# Fitting a nanobody to the loops and helices of a UspA domain

How does a binder grip a surface where aromatic rings, acidic side chains and exposed backbone lie side by side? Burying the rings is favourable, but polar groups stripped of water need new partners. That is the problem this site on a UspA domain-containing protein from Actinomycetes poses for a nanobody. All structures here are modelled, so every effect on binding is a prediction, not a measurement.

Target sequence: MAEEPALEGKIVVGVDGSEQSRQALRWAVRQAELTHAVVEAVMAWEPPFSGWGSAVPVGEEAHLAEVARRVLTENVGKVVGSAPPVDIRLRVGEGTPAWVLLAAAKEQASLLVVGHRGLGGLEGALLGSVGQYCVQHASCPVVVVRSSAD

Starting nanobody: QVQLVETGGGLVQTGGSLRLSCKASGRTDGIFLMGWFRQAPGKERDFVAKIGWSGIYKTYADSVKGRFTISRDNASNMVYLLMNNLKPEDTAVYYCAAKVYTGPDIDSPDIYEYWGQGTQVTVSS

Here is the predicted structure of the unmutated complex.
Amino acid sequence: MAEEPALEGKIVVGVDGSEQSRQALRWAVRQAELTHAVVEAVMAWEPPFSGWGSAVPVGEEAHLAEVARRVLTENVGKVVGSAPPVDIRLRVGEGTPAWVLLAAAKEQASLLVVGHRGLGGLEGALLGSVGQYCVQHASCPVVVVRSSAD
Amino acid sequence: QVQLVETGGGLVQTGGSLRLSCKASGRTDGIFLMGWFRQAPGKERDFVAKIGWSGIYKTYADSVKGRFTISRDNASNMVYLLMNNLKPEDTAVYYCAAKVYTGPDIDSPDIYEYWGQGTQVTVSS
Repeated sequence: MAEEPALEGKIVVGVDGSEQSRQALRWAVRQAELTHAVVEAVMAWEPPFSGWGSAVPVGEEAHLAEVARRVLTENVGKVVGSAPPVDIRLRVGEGTPAWVLLAAAKEQASLLVVGHRGLGGLEGALLGSVGQYCVQHASCPVVVVRSSAD
Repeated sequence: QVQLVETGGGLVQTGGSLRLSCKASGRTDGIFLMGWFRQAPGKERDFVAKIGWSGIYKTYADSVKGRFTISRDNASNMVYLLMNNLKPEDTAVYYCAAKVYTGPDIDSPDIYEYWGQGTQVTVSS
């Protein structure tokens, strides 16, 4: 008798519109299939003119958040199409990518997945600033997905 | 929980240049805005320049536009102020400042403001 363990978890993955972040999302979806986890795809967005003598125009933050959500939806669609094999939840947040990802992961994530972003030109694993912060500060395991011939 | 340390101040002749540096350390992931302020003797602290996390959104005080350039390097947690064509009225203590998102809820973050100790810039005639 085959019995699937009821292992529920949340895999948080950072998406920024790049192919590298879509590769991270693809890896996270595969992992979620194998472990019966949900995926939370997370995108950060930055308002212009915030703070110190500047105000964001009325409605501009809502517009930028809507743009971020649309971009996130499009990127998820590129990876899984119209019939995702797992539960994928979308989340946008105002802030830096590292802070937004870490905050989302603190909400009981079993895994935090990020793409490899830094193109240092050096052969060897030059880790981008978002990945560095996440590895140093996450309260759960972190996976850094490197680019390949995908 | 963020520490900011300024370097690069000093004495310079009118028309000269200096580059100020600010190193952020500690919980730096939430730093969404960094900037420079200055305070001349007997005056209030004045805004000089600010830069957002992405580097796209920069703002300068009118008195320094065209002469000062703010930039940041997120990999090293550094913010720079390149000051060209310095004038005696630029003499001041220059402070680095940061605004930081904190807290567990990204939908309702707390915002904290941190300041460095300042670095003296003196422009002689």

Numbering runs sequentially along each chain, not by an antibody scheme. Each trial mutates the running best, initially the starting nanobody, and is compared with it.

## CDR1 and CDR3 around target Trp52 and Trp99

F32W/T102I: good idea or bad idea for binding?

Prediction: Bad idea; modelled binding drops. Beforehand, binder Phe32 only grazes target Glu46 and Thr96, and binder Thr102 grazes target Trp99. The variant cannot be placed reliably, and this trial cannot separate the two mutations.

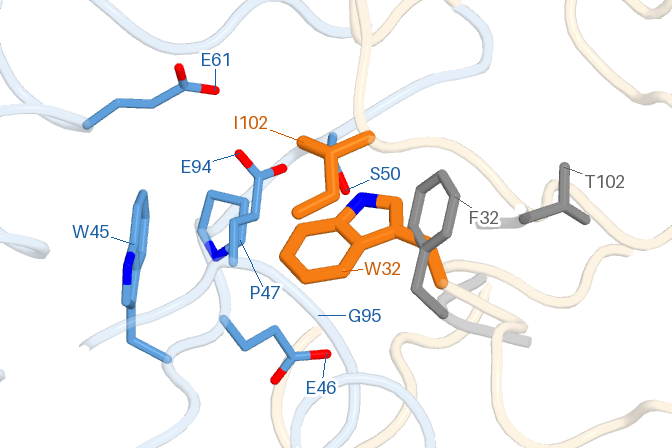
F32W/T102I overlaid on the earlier pose, with old side chains gray, new ones orange and target residues, including Glu46, Pro47 and Glu94, blue. These views use one predicted model apiece and draw its polar contacts as dashes; only those that persist from model to model count as bonds in the text.

Would G35A be a gain or a loss for binding?

Prediction: A large computed loss. Binder Gly35 lightly touches target Trp52, and with alanine no dependable pose emerges. There may be no room beside that ring for even a methyl group.

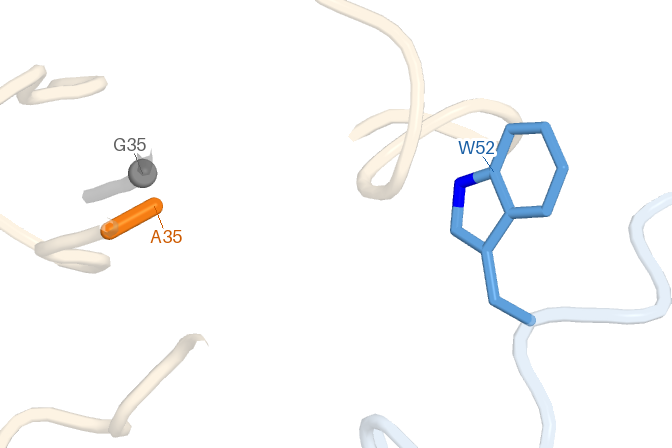
G35A beside target Trp52.

Does A98K affect how the nanobody binds?

Prediction: It seems to: predicted binding weakens. Binder Ala98 makes only marginal contact with target Trp52. The variant's placement is uncertain, but a long, charged lysine may fit poorly at the base of CDR3.

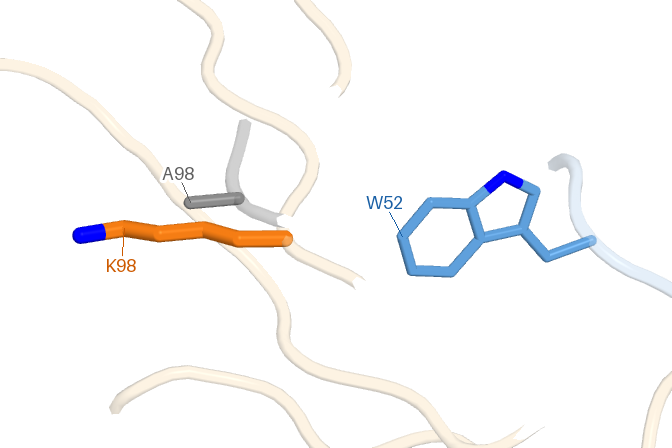
A98K with target Trp52.

Is complex formation favoured or disfavoured by T28Y/I106L?

Prediction: Strongly disfavoured in the model. Binder Thr28 brushes target Tyr133, while binder Ile106 nestles against target Arg91, Trp99, Val100 and Ala103. Leucine's different branching could spoil that fit, although without a trustworthy pose the bulky tyrosine remains a suspect too.

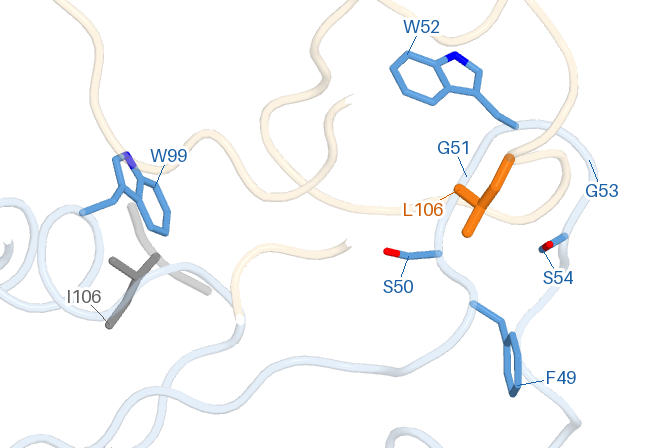
I106L overlaid on the earlier pose, with target Trp99 and the loop from Phe49 to Ser54.

Is G35W/G103I an upgrade?

Prediction: No, a large downgrade in expected binding. Binder Gly35 and Gly103 just reach target Trp52 and Trp99, respectively, and the variant has no clear docking arrangement. Crowding at position 35 would agree with G35A, though losing glycine's flexibility in CDR3 may also matter.

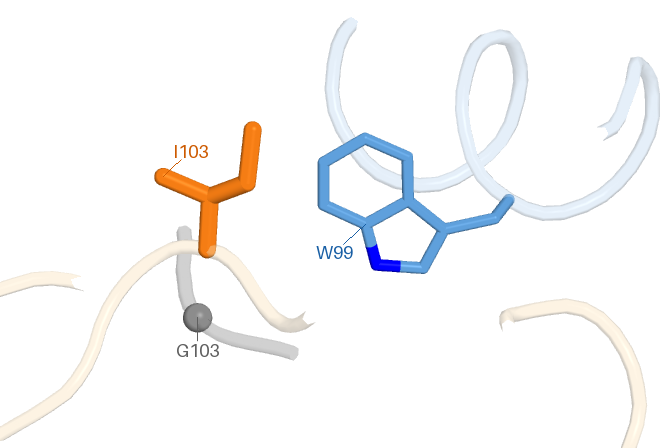
G103I overlaid on the earlier pose, with target Trp99.

What about F32W alone: good idea or bad?

Prediction: Bad idea; computed binding falls without any help from T102I. Binder Phe32's faint contacts with target Glu46 and Thr96 give way to an uncertain pose, perhaps because the larger ring does not fit. The starting nanobody remains the running best.

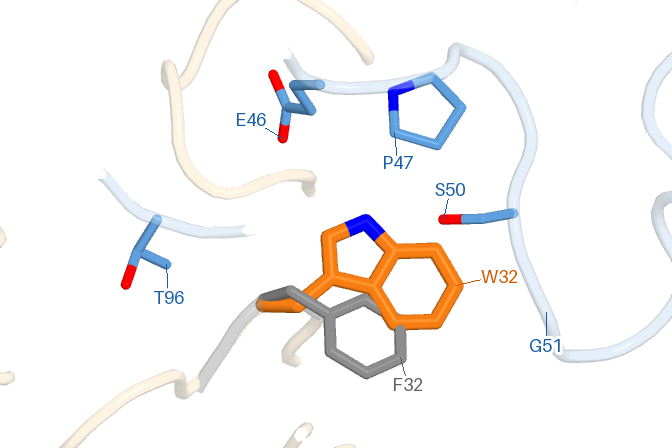
F32W overlaid on the earlier pose, with target Glu46, Pro47 and Thr96.

## CDR2 beside target Pro48

Would Y57R be a gain or a loss?

Prediction: A gain in predicted binding, and Y57R joins the running best. Binder Tyr57 rests against target Glu46 and Pro48, whereas arginine keeps only the proline contact. Its long chain may preserve that packing while its positive charge suits the acidic neighbourhood, although no salt bridge is modelled.

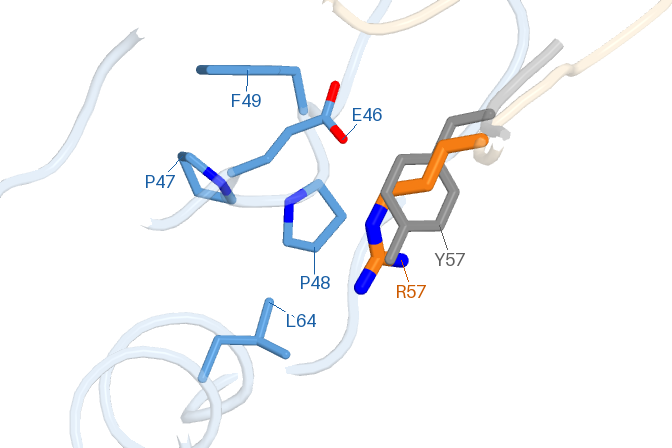
Y57R with target Glu46, Pro47, Pro48, Phe49 and Leu64.

Does R57T change how the nanobody binds?

Prediction: Apparently so: modelled binding weakens sharply, and the arginine stays. Binder Arg57 leans on target Pro48, while the threonine variant finds no convincing pose. A short side chain that branches near the backbone probably lacks the reach of arginine or tyrosine.

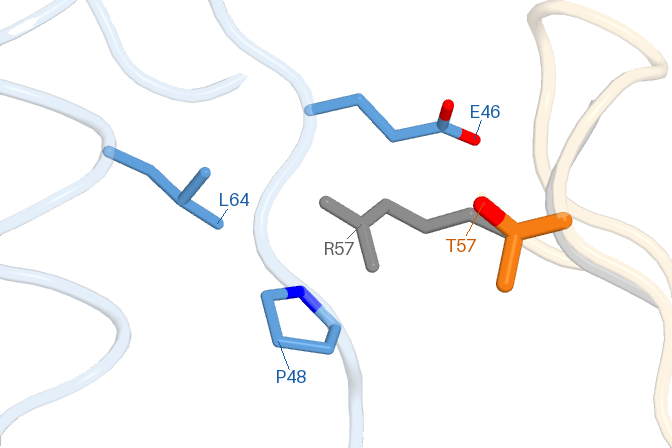
R57T overlaid on the earlier pose, with target Glu46, Pro48 and Leu64.

## CDR1 and CDR3 around target Thr96

Does I31T favour or disfavour complex formation?

Prediction: The complex is favoured in the model, and I31T is carried forward with Y57R. Both side chains merely skim target Thr96, so local contacts do not explain the gain. Elsewhere, binder Lys50 and Arg57 pick up contact with target Phe49, and binder Asn77 gains a hydrogen bond to target Tyr133. Binder Arg27 and Asp29 lose their hydrogen bonds to that tyrosine, and binder Phe47 loses contact with target Gly53.

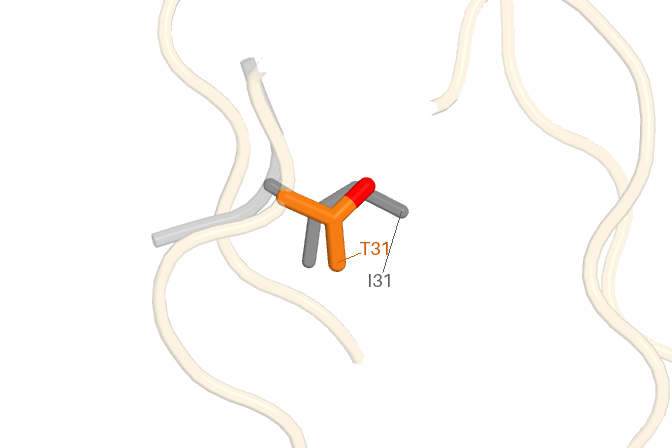
I31T, with no target residue close enough to be drawn.

Is F32I/Y101F an upgrade?

Prediction: Yes, a large upgrade in predicted binding, and both mutations enter the running best. Where binder Phe32 only grazes target Pro47 and Thr96, Ile32 fits against both, as well as target Phe49 and Gly95. Binder Phe101 gives up the tyrosine's hydrogen bond to target Glu94 but still lies against target Glu94, Gly95 and Trp99, and adds Pro47.

Elsewhere, binder Phe47 regains target Gly53, binder Lys50 adds a hydrogen bond to the backbone of target Phe49, and binder Glu113 loses its hydrogen bond to target Trp52. Closer nonpolar packing plausibly outweighs the lost bonds, but neither mutation can be credited alone.

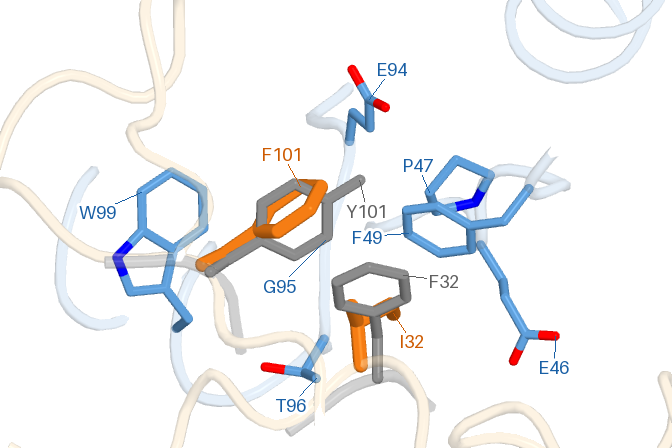
F32I/Y101F with target Pro47, Phe49, Glu94, Gly95, Thr96 and Trp99.

D29A: good idea or bad idea for binding?

Prediction: Bad idea; expected binding drops steeply. Binder Asp29 makes a backbone hydrogen bond with target Thr96 and touches target Leu102 and Tyr133. Alanine retains a backbone yet yields no reliable pose, suggesting that the aspartate side chain supplies useful contact or helps shape CDR1.

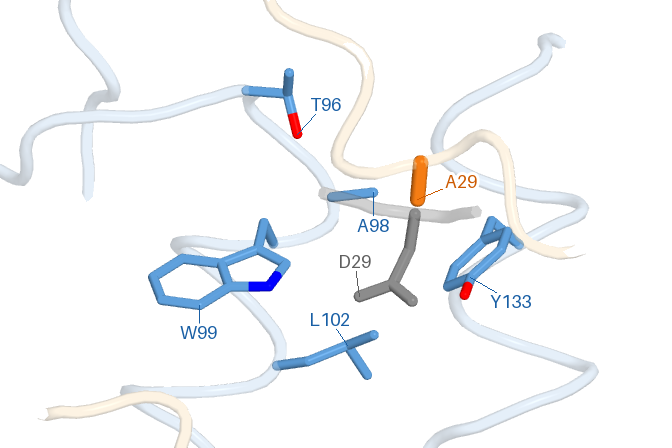
D29A with target Thr96, Ala98, Trp99, Leu102 and Tyr133.

Would K99R/F101L be a gain or a loss?

Prediction: A heavy loss in computed binding. Binder Lys99 lies along target Phe49 and Trp52, and binder Phe101 meets target Pro47, Glu94, Gly95 and Trp99. The new contacts are unresolved. These mutations preserve charge and nonpolar character, respectively, so shape probably matters at one or both positions.

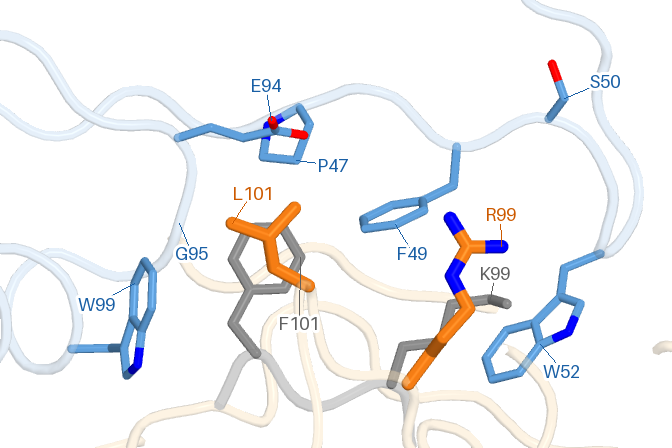
K99R/F101L overlaid on the earlier pose, with target Pro47, Phe49, Trp52, Glu94 and Trp99.

## The CDR2 face and the CDR3 rim

Does R57I affect binding to the target?

Prediction: It seems to: predicted binding is far weaker. Binder Arg57 contacts target Pro48, but the isoleucine variant cannot be positioned with confidence. Like threonine, isoleucine branches early, so reach appears to count for more here than hydrophobicity.

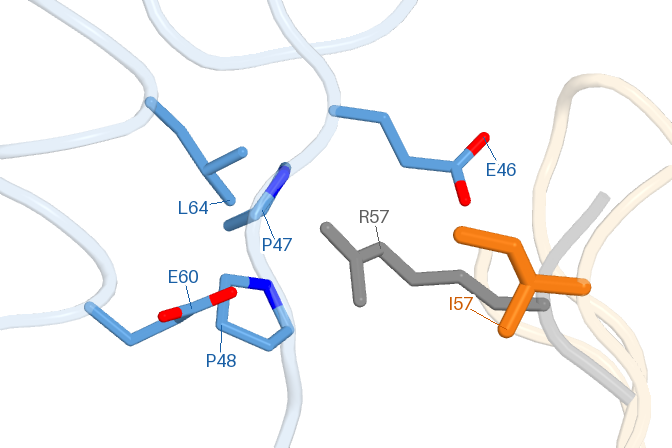
R57I overlaid on the earlier pose, with target Glu46, Pro48, Glu60 and Leu64.

Is complex formation favoured or disfavoured by G103A/D105L?

Prediction: Strongly disfavoured, with no settled pose in the model. In the running best, binder Gly103 makes a backbone hydrogen bond with target Trp99, and binder Asp105 sits near the similarly charged target Glu107. Any relief of that repulsion is apparently outweighed, perhaps because either mutation distorts CDR3.

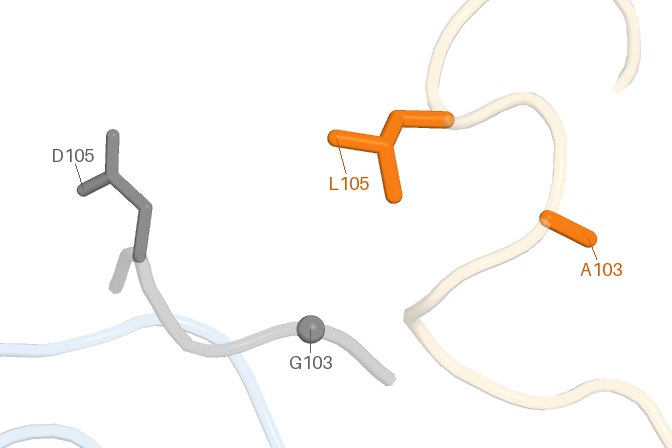
G103A/D105L overlaid on the earlier pose, with no target residue near enough to be drawn.

Is K50V an upgrade?

Prediction: No, a severe downgrade in modelled binding. Binder Lys50 hydrogen-bonds to the backbone of target Phe49, Gly51 and Trp52 and to target Ser54, while also resting against Trp52. The variant's pose is uncertain, but valine's short, nonpolar side chain cannot supply those bonds, which likely explains the loss.

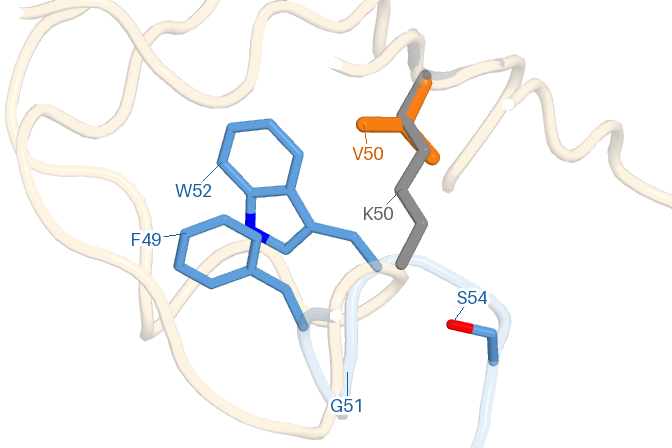
K50V overlaid on the earlier pose, with target Phe49, Gly51, Trp52 and Ser54.

G52H/E113R: good idea or bad idea?

Prediction: Bad idea; predicted binding falls a long way. Binder Gly52 lightly meets target Glu46, and binder Glu113 sits against target Trp52. Histidine might crowd CDR2, or the charge reversal might disturb the tryptophan's surroundings, but no dependable structure distinguishes these explanations.

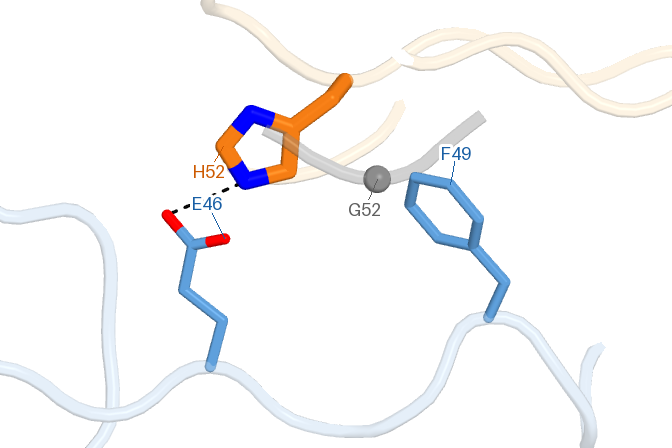
G52H with target Glu46 and Phe49.

## The whole interface

The overall best design carries I31T/F32I/Y57R/Y101F. It is predicted to bind far better than the starting nanobody, and its interface is modelled with confidence.

Final nanobody: QVQLVETGGGLVQTGGSLRLSCKASGRTDGTILMGWFRQAPGKERDFVAKIGWSGIRKTYADSVKGRFTISRDNASNMVYLLMNNLKPEDTAVYYCAAKVFTGPDIDSPDIYEYWGQGTQVTVSS

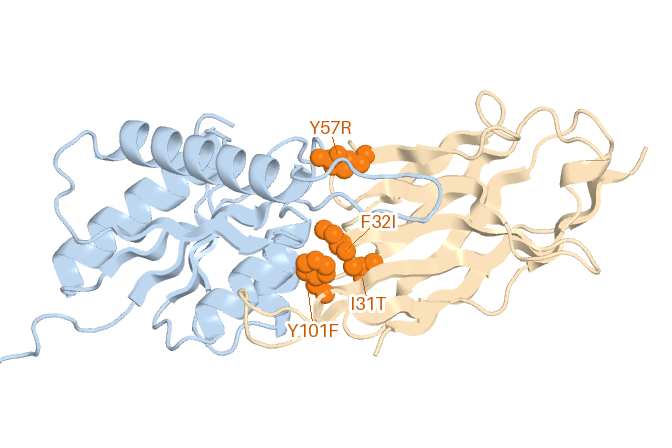
The final complex, with the target pale blue, the binder pale orange and side chains that differ from the start as orange spheres.

The predictions favour a binder that surrounds target Trp52, here using binder Leu33, Phe37, Phe47, Ala97, Lys99 and Glu113, while a lysine at binder position 50 bonds to the target loop's backbone. They also favour the nonpolar pairing of binder Ile32 and Phe101 against target Pro47 and Gly95, a long arginine at binder position 57, aspartate at 29 and, for less clear reasons, threonine at 31.

Other modelled contacts complete the interface, although none is tested alone. Binder Trp53 and Ser54 hydrogen-bond to target Glu46, binder Gly103 and Pro109 meet target Trp99, binder Ile106 covers target Val100 and Ala103, and binder Asp107 forms a salt bridge with target Arg91.

On the binder, the predictions argue against enlarging Gly35, placing tryptophan at 32 or lysine at 98, trimming Asp29 to alanine, and putting short, branched side chains at 50 or 57. The paired trials also suggest caution over adding bulk at binder Gly52 or Gly103, and over conservative-looking swaps at positions 99 and 106 or leucine at 101.